Substitutions in a nanobody against a Sphingomonadaceae Omp19 domain protein

The target was an alkaline proteinase inhibitor/outer membrane lipoprotein Omp19 domain-containing protein from Sphingomonadaceae.

Target sequence: MMRVRYVAGILLALAATPAAARPASEIERYYLGRYVVKTEDSARTVCRAEIAWADDVGGEFVATGCGAVPAIAESARWFFDEDKGEVRFEDPLHKSRFRLRETDAGFIAILPDESRYWFENAPKPASKPARRARRRS

Starting nanobody, numbered sequentially along the chain: QVKLQESGGGLVQPGESLTLSCAVSVRISSIPVLGWYRQAPGKQREMVASIITLRFTKYLDSVKGRFTVSRDNTKNTVKLQMNSLKPEDTAIYYCNAKGREGDDIVQYWGQGTQVTVSS

The predicted pose of the binder on its target:
């Protein structure tokens, strides 16, 4: 007579441990947020995007209404390339699609065809960003 | 909350060197972007050098090859080595720190230190 032994503890331990969970680093947090995507030259609004982080998966990217710009629309993942000082965006198949860099004028996305788009913070909250001092001064 | 204090400015002759130093009141390993700006009389403030994370650097074209920015997380300082100084480098130099707090990019500025290169 064989006893069926089901060890709930083994099942719970195997199911409960995600492989790579971690919080975003300081530089990753620097890029998090909601953005309006605008043409470089005319600052015309094209679409919206979100640069996000999930501790168990890492960098997530969501583009909304970006069909006119497939490299942005098809991106789903991102990481910070420390050697190049820029954010790199990939599709779900890990193919590189575009890059984002900080400039004095803001965050600029650079596509493989060298076209450029501003990633501008979504409409600001009730308080304005500080131009010179701490935001909470 | 974040306080930045510059030192090392002064009056020098053309071709001489200066090292600017910036003491930071919090751990600079928690600050993703650090750098130096300058403002000459009658001009807009401009980025001179920026260091992102431990070692990625950007420079204003006119100072490239002459100026070097570095951070030392252990000593909690940011430095600007300025070599081959020219009269057009005369300005007030400001240490700058940038980070994200909630939905906003926030910046912190030092008081500035005067660099004067005699003409």
């Amino acid at each position: 007579m064989m006893r069926v032994r089901y060890v709930a503890g083994i099942l719970l331990a195997l199911a409960a441990t995600p492989a790579a969970a971690r919080p975003a680093s300081e530089i990753e947090r620097y890029y998090l947020g909601r953005y309006v995507v605008k043409t470089e030259d005319s600052a015309r609004t094209v679409c919206r995007a979100e640069i996000a982080w999930a501790d168990d998966v890492g960098g997530e990217f969501v583009a909304t209404g970006c069909g006119a710009v497939p490299a942005i629309a098809e991106s789903a993942r991102w990481f910070f390339d420390e050697d190049k000082g820029e954010v790199r965006f990939e599709d779900p198949l890990h193919k590189s699609r575009f890059r984002l860099r900080e400039t004095d004028a803001g965050f600029i996305a650079i596509l493989p065809d060298e076209s450029r788009y501003w990633f501008e913070n979504a409409p600001k909250p009730a308080s304005k960003p500080a131009r010179r001092a701490r935001r909470r001064s | 909350q974040v306080k930045l204090q510059e030192s090392g400015g002064g009056l020098v002759q053309p071709g001489e060197s200066l090292t600017l130093s910036c003491a930071v009141s919090v751990r600079i390993s928690s600050i993703p972007v650090l750098g130096w700006y300058r403002q000459a009389p009658g001009k807009q403030r401009e980025m001179v050098a920026s260091i992102i994370t431990l070692r990625f650097t950007k420079y204003l074209d006119s100072v490239k090859g002459r100026f070097t920015v570095s951070r030392d997380n252990t000593k909690n300082t940011v430095k600007l080595q300025m070599n081959s100084l020219k009269p057009e480098d005369t300005a007030i130099y400001y240490c700058n720190a940038k980070g994200r707090e909630g939905d906003d990019i926030v910046q912190y500025w030092g008081q500035g230190t005067q660099v004067t290169v005699s003409s």

All structures and binding effects below were computed, and none is an experimental finding.

Design 1 changed the nanobody's CDR3 tyrosine 108, which had no steady target contact, to glutamate. Here the substitution was predicted to keep binding about steady, and the starting design remained the incumbent. Glu108 also found no partner, although binder Arg55 gained a salt bridge to target Glu82.

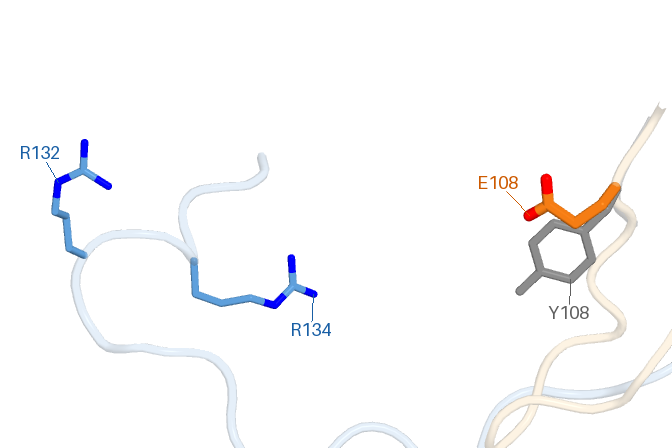
Tyrosine 108 to glutamate with target Arg132 and Arg134, showing the old side chain in gray, the new in orange and the target in blue. In every panel, a dashed line is a polar contact in that particular model; some don't hold up in repeat predictions, and the text doesn't count them.

Design 2 changed serine 29 to arginine in CDR1 and arginine 100 to histidine in CDR3. Ser29 had grazed target Glu26. Arg100 had packed against target Arg29 and Tyr30 and hydrogen-bonded to Tyr35 and the backbone of Tyr30 and Leu32. The predicted consequence was greatly weakened binding. No reliable pose emerged, possibly because histidine lacks arginine's reach, though neither substitution was isolated.

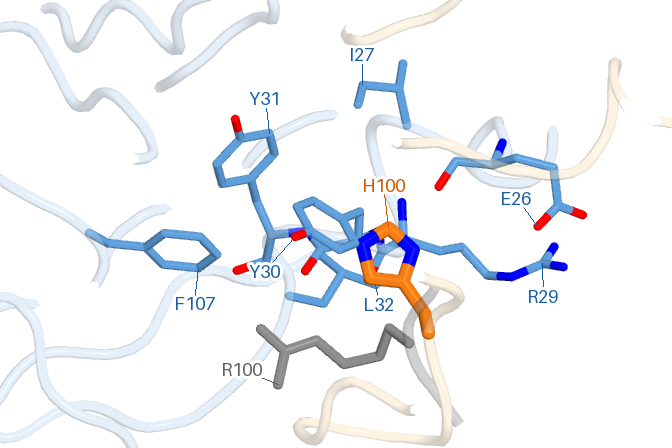
Arginine 100 to histidine, overlaid on the earlier pose, with target Arg29, Tyr30 and Leu32.

Design 3 changed arginine 55 to histidine and threonine 57 to serine, both CDR2 positions without steady contacts. Per the model, binding moved upward, and this design became the incumbent. Neither new residue engaged the target, but binder Lys58 gained a salt bridge to target Glu102 while binder Ile105 left target Phe107. The benefit may have been indirect.

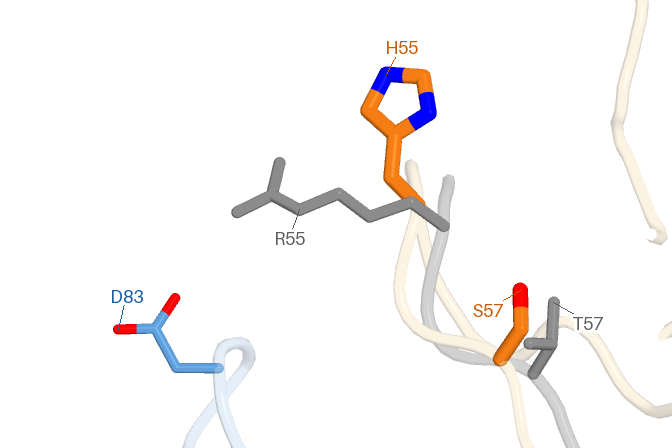
Arginine 55 to histidine and threonine 57 to serine, with target Asp83.

Design 4 changed CDR2 isoleucine 52, which had packed against Ile27 in a target helix, to leucine. After this substitution, the binder was predicted to bind tighter, and it became the incumbent. Leu52 rested instead on Gly85 in a target strand. Moving the side chain's branch outward probably improved the fit while keeping it nonpolar.

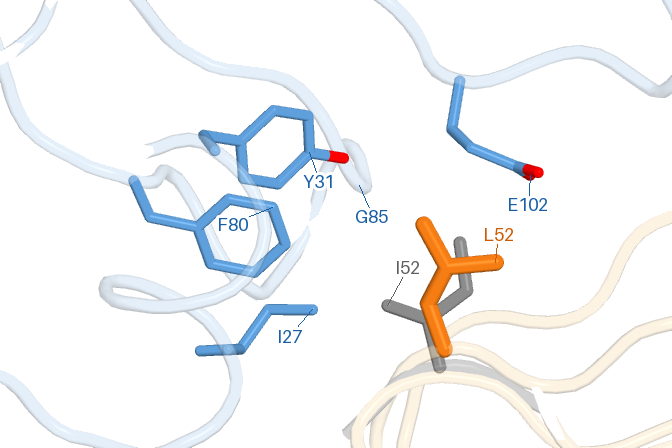
Isoleucine 52 to leucine, with target Ile27 and Gly85.

Design 5 changed leucine 52 to glutamine and phenylalanine 56 to leucine in CDR2. Both old residues had contacted target Gly85, and Phe56 also Lys84. Here the pair lowered predicted binding sharply. Gln52 met target Ile27 and hydrogen-bonded to Glu102, while Leu56 contacted target Phe80, Glu82, Asp83 and Gly85. The pose shifted, costing binder Thr53 its packing on target Phe80 and Glu82, and binder Lys58 its salt bridge. The new contacts apparently could not compensate.

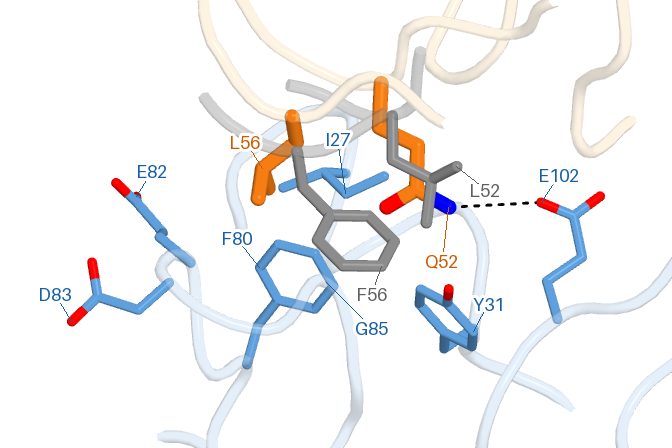
Phenylalanine 56 to leucine and leucine 52 to glutamine, with target Phe80, Gly85 and Glu102.

Design 6 changed valine 33 to isoleucine in CDR1 and glycine 99 to arginine in CDR3. Val33 had packed against target Tyr30, which Gly99 only brushed. The modelled consequence was preserved binding, so design 4 stayed the incumbent. Ile33 kept that packing and reached target Glu102, and Arg99 remained peripheral, suggesting room for both larger residues.

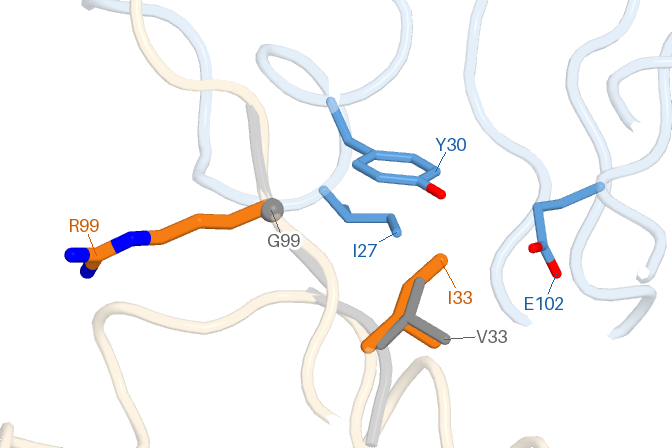
Valine 33 to isoleucine and glycine 99 to arginine, with target Tyr30 and Glu102.

Design 7 changed CDR3 valine 106, in marginal contact with target Arg134, to aspartate. Per the model, binding moved steeply downward. Asp106 had no steady partner. Despite some new packing elsewhere, binder Tyr37 lost its hydrogen bond to target Asp104, binder Thr53 left target Phe80, and the Lys58 salt bridge broke. The added charge may have unsettled the loop.

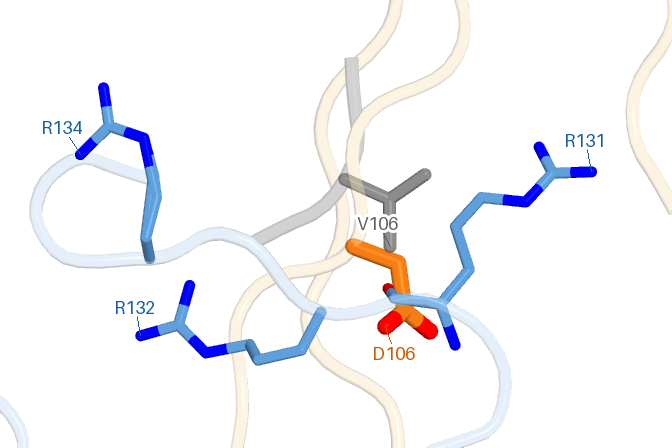
Valine 106 to aspartate, with target Arg131, Arg132 and Arg134.

Design 8 changed only arginine 100, the hydrogen-bond partner of target Tyr30, Leu32 and Tyr35, to tryptophan. After this substitution, the binder was expected to bind far more loosely. It had no dependable pose. A rigid indole probably could not replace a flexible side chain that donates several hydrogen bonds.

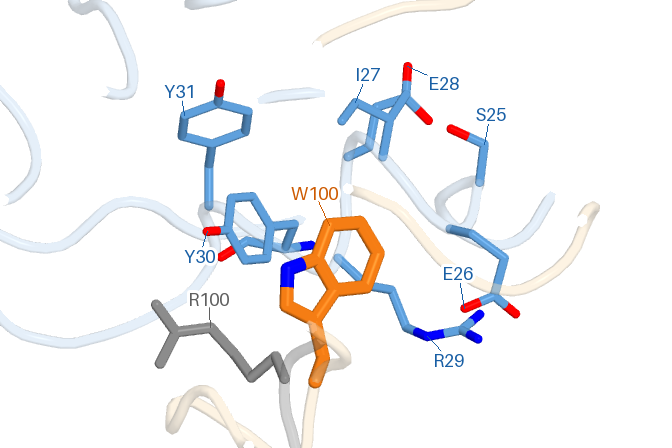
Arginine 100 to tryptophan, overlaid on the earlier pose, with target Arg29, Tyr30 and Tyr31.

Design 9 changed lysine 98 to alanine and glutamine 107 to tryptophan in CDR3. Lys98 had packed against target Tyr30 and formed a salt bridge with Glu102, whereas Gln107 had grazed target Arg136. Here the substitutions greatly lowered predicted binding. The complex could not be placed with confidence. Losing lysine's charge and packing was a plausible cause, but tryptophan may have contributed.

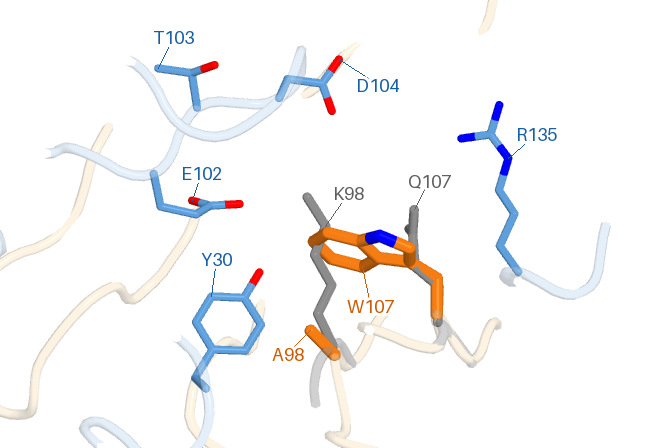
Lysine 98 to alanine and glutamine 107 to tryptophan, overlaid on the earlier pose, with target Tyr30, Glu102 and Arg135.

Design 10 changed CDR1 serine 30, lightly touching target Glu26, to histidine, and arginine 100, bonded to target Tyr30, Leu32 and Tyr35, to serine. The computed consequence was much weaker binding. The pose was again uncertain. Serine was presumably too short to span arginine's partners, although the histidine's share was unknown.

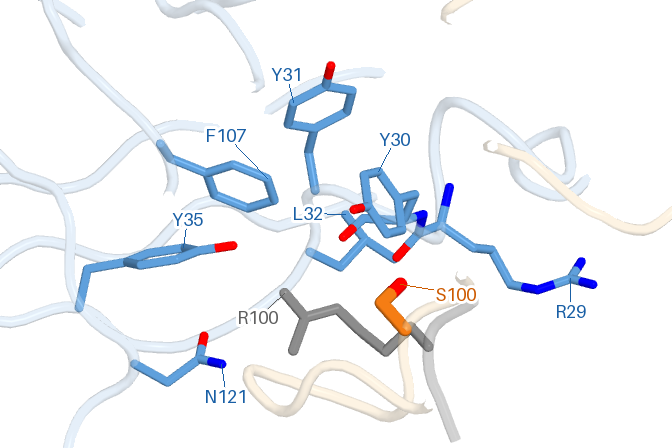
Arginine 100 to serine, overlaid on the earlier pose, with target Tyr30, Leu32 and Tyr35.

Design 11 changed leucine 52, which lay on target Gly85, to tyrosine, and glycine 99, at the edge of target Tyr30, to asparagine. Per the model, binding moved downward. Asn99 stayed peripheral, Tyr52 hydrogen-bonded to target Glu102, and binder Tyr37 and Lys58 lost their hydrogen bond and salt bridge, respectively. As in design 5, a polar residue at 52 may have competed with Lys58 for that glutamate.

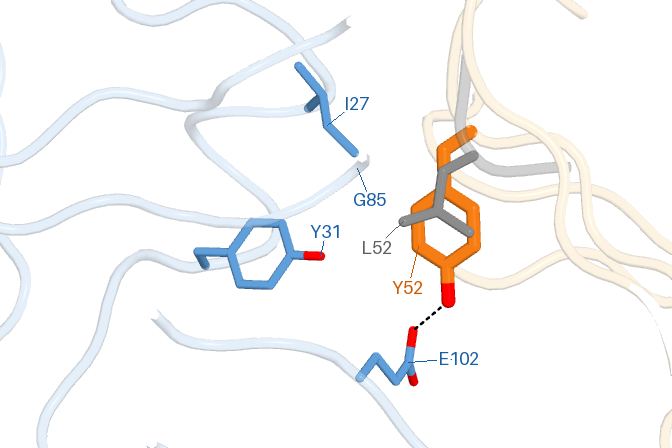
Leucine 52 to tyrosine, with target Ile27, Gly85 and Glu102.

Design 12 changed CDR2 leucine 54, which lacked steady contacts, to glutamate, and glycine 99, skimming target Tyr30, to arginine. After these substitutions, the binder was predicted to bind tighter and replaced design 4 as the incumbent. Neither new residue made a firm contact. Elsewhere, binder Asp103 gained a salt bridge to target Lys124, binder Pro32 reached target Glu26, and binder Thr53 exchanged target Glu82 for Ile27. The effect appeared indirect and could not be assigned to either substitution.

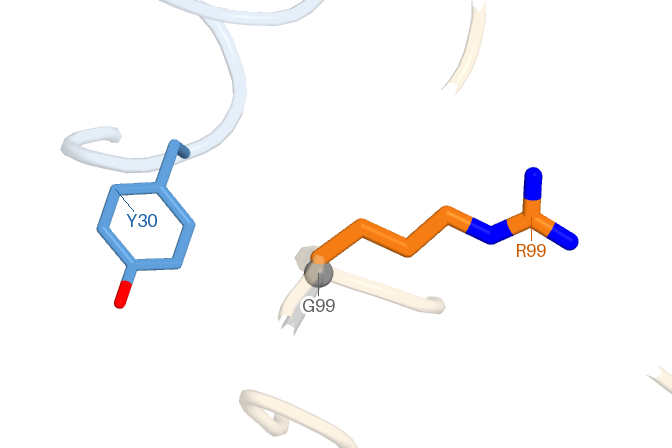
Glycine 99 to arginine, with target Tyr30.

Design 13 changed phenylalanine 56 to tyrosine and lysine 98 to leucine. Phe56 had covered target Lys84 and Gly85, and Lys98 had engaged target Tyr30 and Glu102. Here the pair lowered predicted binding. Both new residues retained the packing, and Tyr56 added a hydrogen bond to target Arg101, but leucine could not form the Glu102 salt bridge. That loss may have outweighed this bond and others gained elsewhere.

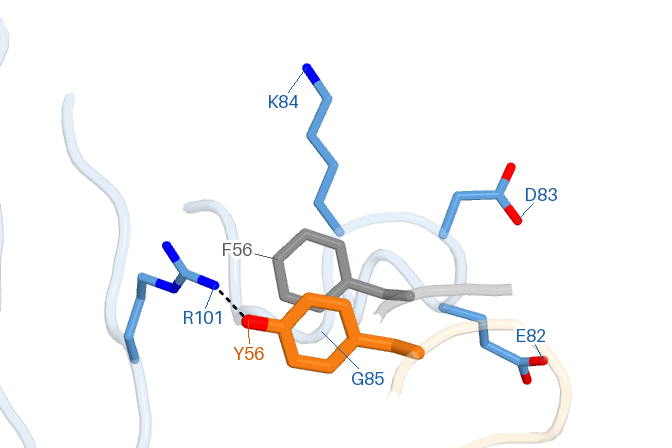
Phenylalanine 56 to tyrosine, with target Lys84, Gly85 and Arg101.

Design 14 changed CDR2 threonine 53, which had packed against target Ile27, to glycine. The predicted consequence was strengthened binding, making this design the incumbent. Gly53 only brushed target Ile27 and Glu82, so its contacts did not explain the gain. Glycine's small size and backbone freedom may have let the loop settle better.

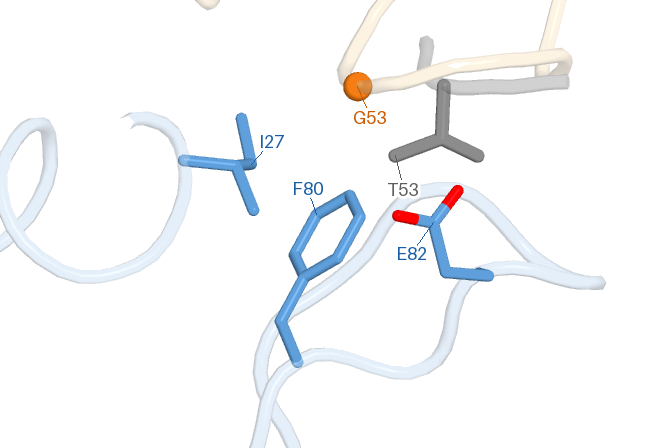
Threonine 53 to glycine, with target Ile27, Phe80 and Glu82.

Design 15 changed glycine 53, close to target Ile27 and Glu82, to aspartate, and arginine 100, bonded to target Arg29, Tyr30, Leu32 and Tyr35, to glycine. Per the model, binding moved far downward. No credible pose was found. Removing arginine's hydrogen bonds probably mattered, and aspartate may also have been repelled by target Glu82.

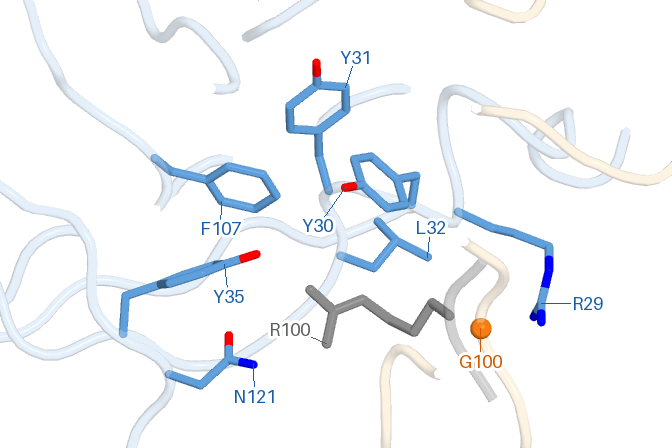
Arginine 100 to glycine, overlaid on the earlier pose, with target Arg29, Tyr30, Leu32 and Tyr35.

Design 16 changed tyrosine 108, still without a steady partner, to tryptophan. After this substitution, the binder was expected to bind much as before, and the incumbent stood. Trp108 likewise made no lasting contact, consistent with a position outside the interface.

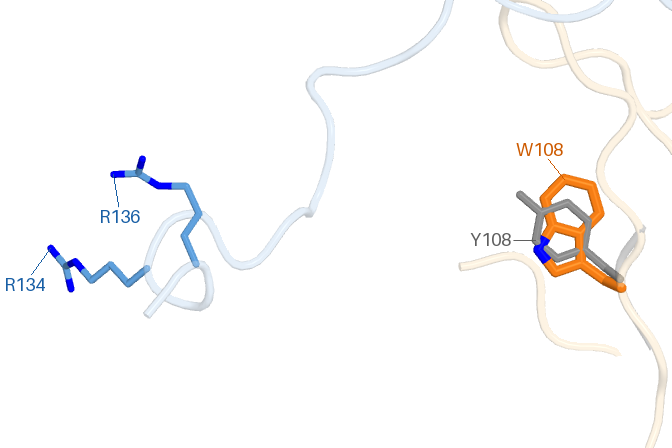
Tyrosine 108 to tryptophan, with target Arg134 and Arg136.

Design 17 changed valine 106 to alanine and tyrosine 108 to phenylalanine, neither of which had steadily touched the target. Here the pair kept predicted binding about level, and the incumbent was retained. Neither replacement made a stable contact. Tolerance of alanine suggested that design 7 had suffered from gaining aspartate more than from losing valine.

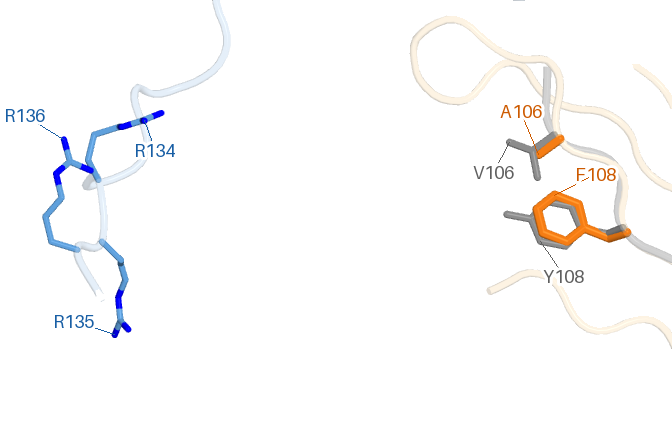
Valine 106 to alanine and tyrosine 108 to phenylalanine, with target Arg134, Arg135 and Arg136.

Design 14 was the best overall, with a confidently modelled interface and far better predicted binding than the start. It carried Leu52, Gly53, Glu54, His55, Ser57 and Arg99.

Final sequence: QVKLQESGGGLVQPGESLTLSCAVSVRISSIPVLGWYRQAPGKQREMVASILGEHFSKYLDSVKGRFTVSRDNTKNTVKLQMNSLKPEDTAIYYCNAKRREGDDIVQYWGQGTQVTVSS

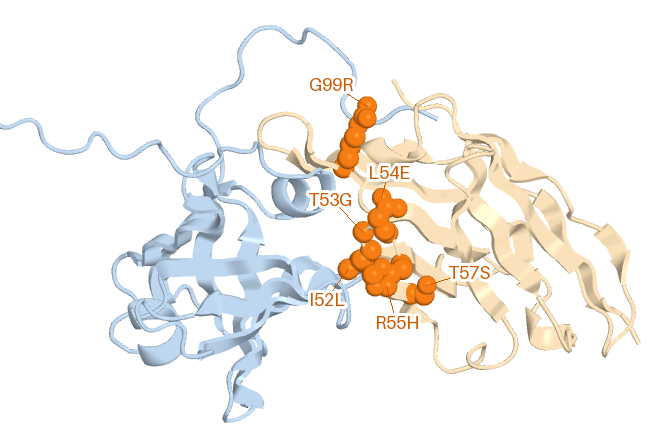
The final complex, with the target in pale blue, the binder in pale orange and side chains differing from the start as orange spheres.

The predictions favored a binder that surrounded target Tyr30 with Pro32, Val33, Lys98 and Ile105, and kept Arg100 to hydrogen-bond to the nearby target backbone and Tyr35. They favored lysines at binder positions 58 and 98 against target Glu102, supported by binder Tyr37 against target Asp104 and binder Asp103 against target Lys124. In CDR2, they favored nonpolar leucine at 52, glycine at 53 and phenylalanine at 56, over the target's Asp83 to Gly85 stretch. Position 108 tolerated every replacement tried. Replacing Arg100 and placing aspartate at 106 were disfavored, as were polar residues at 52 and uncharged ones at 98, although those two were tested only alongside other substitutions.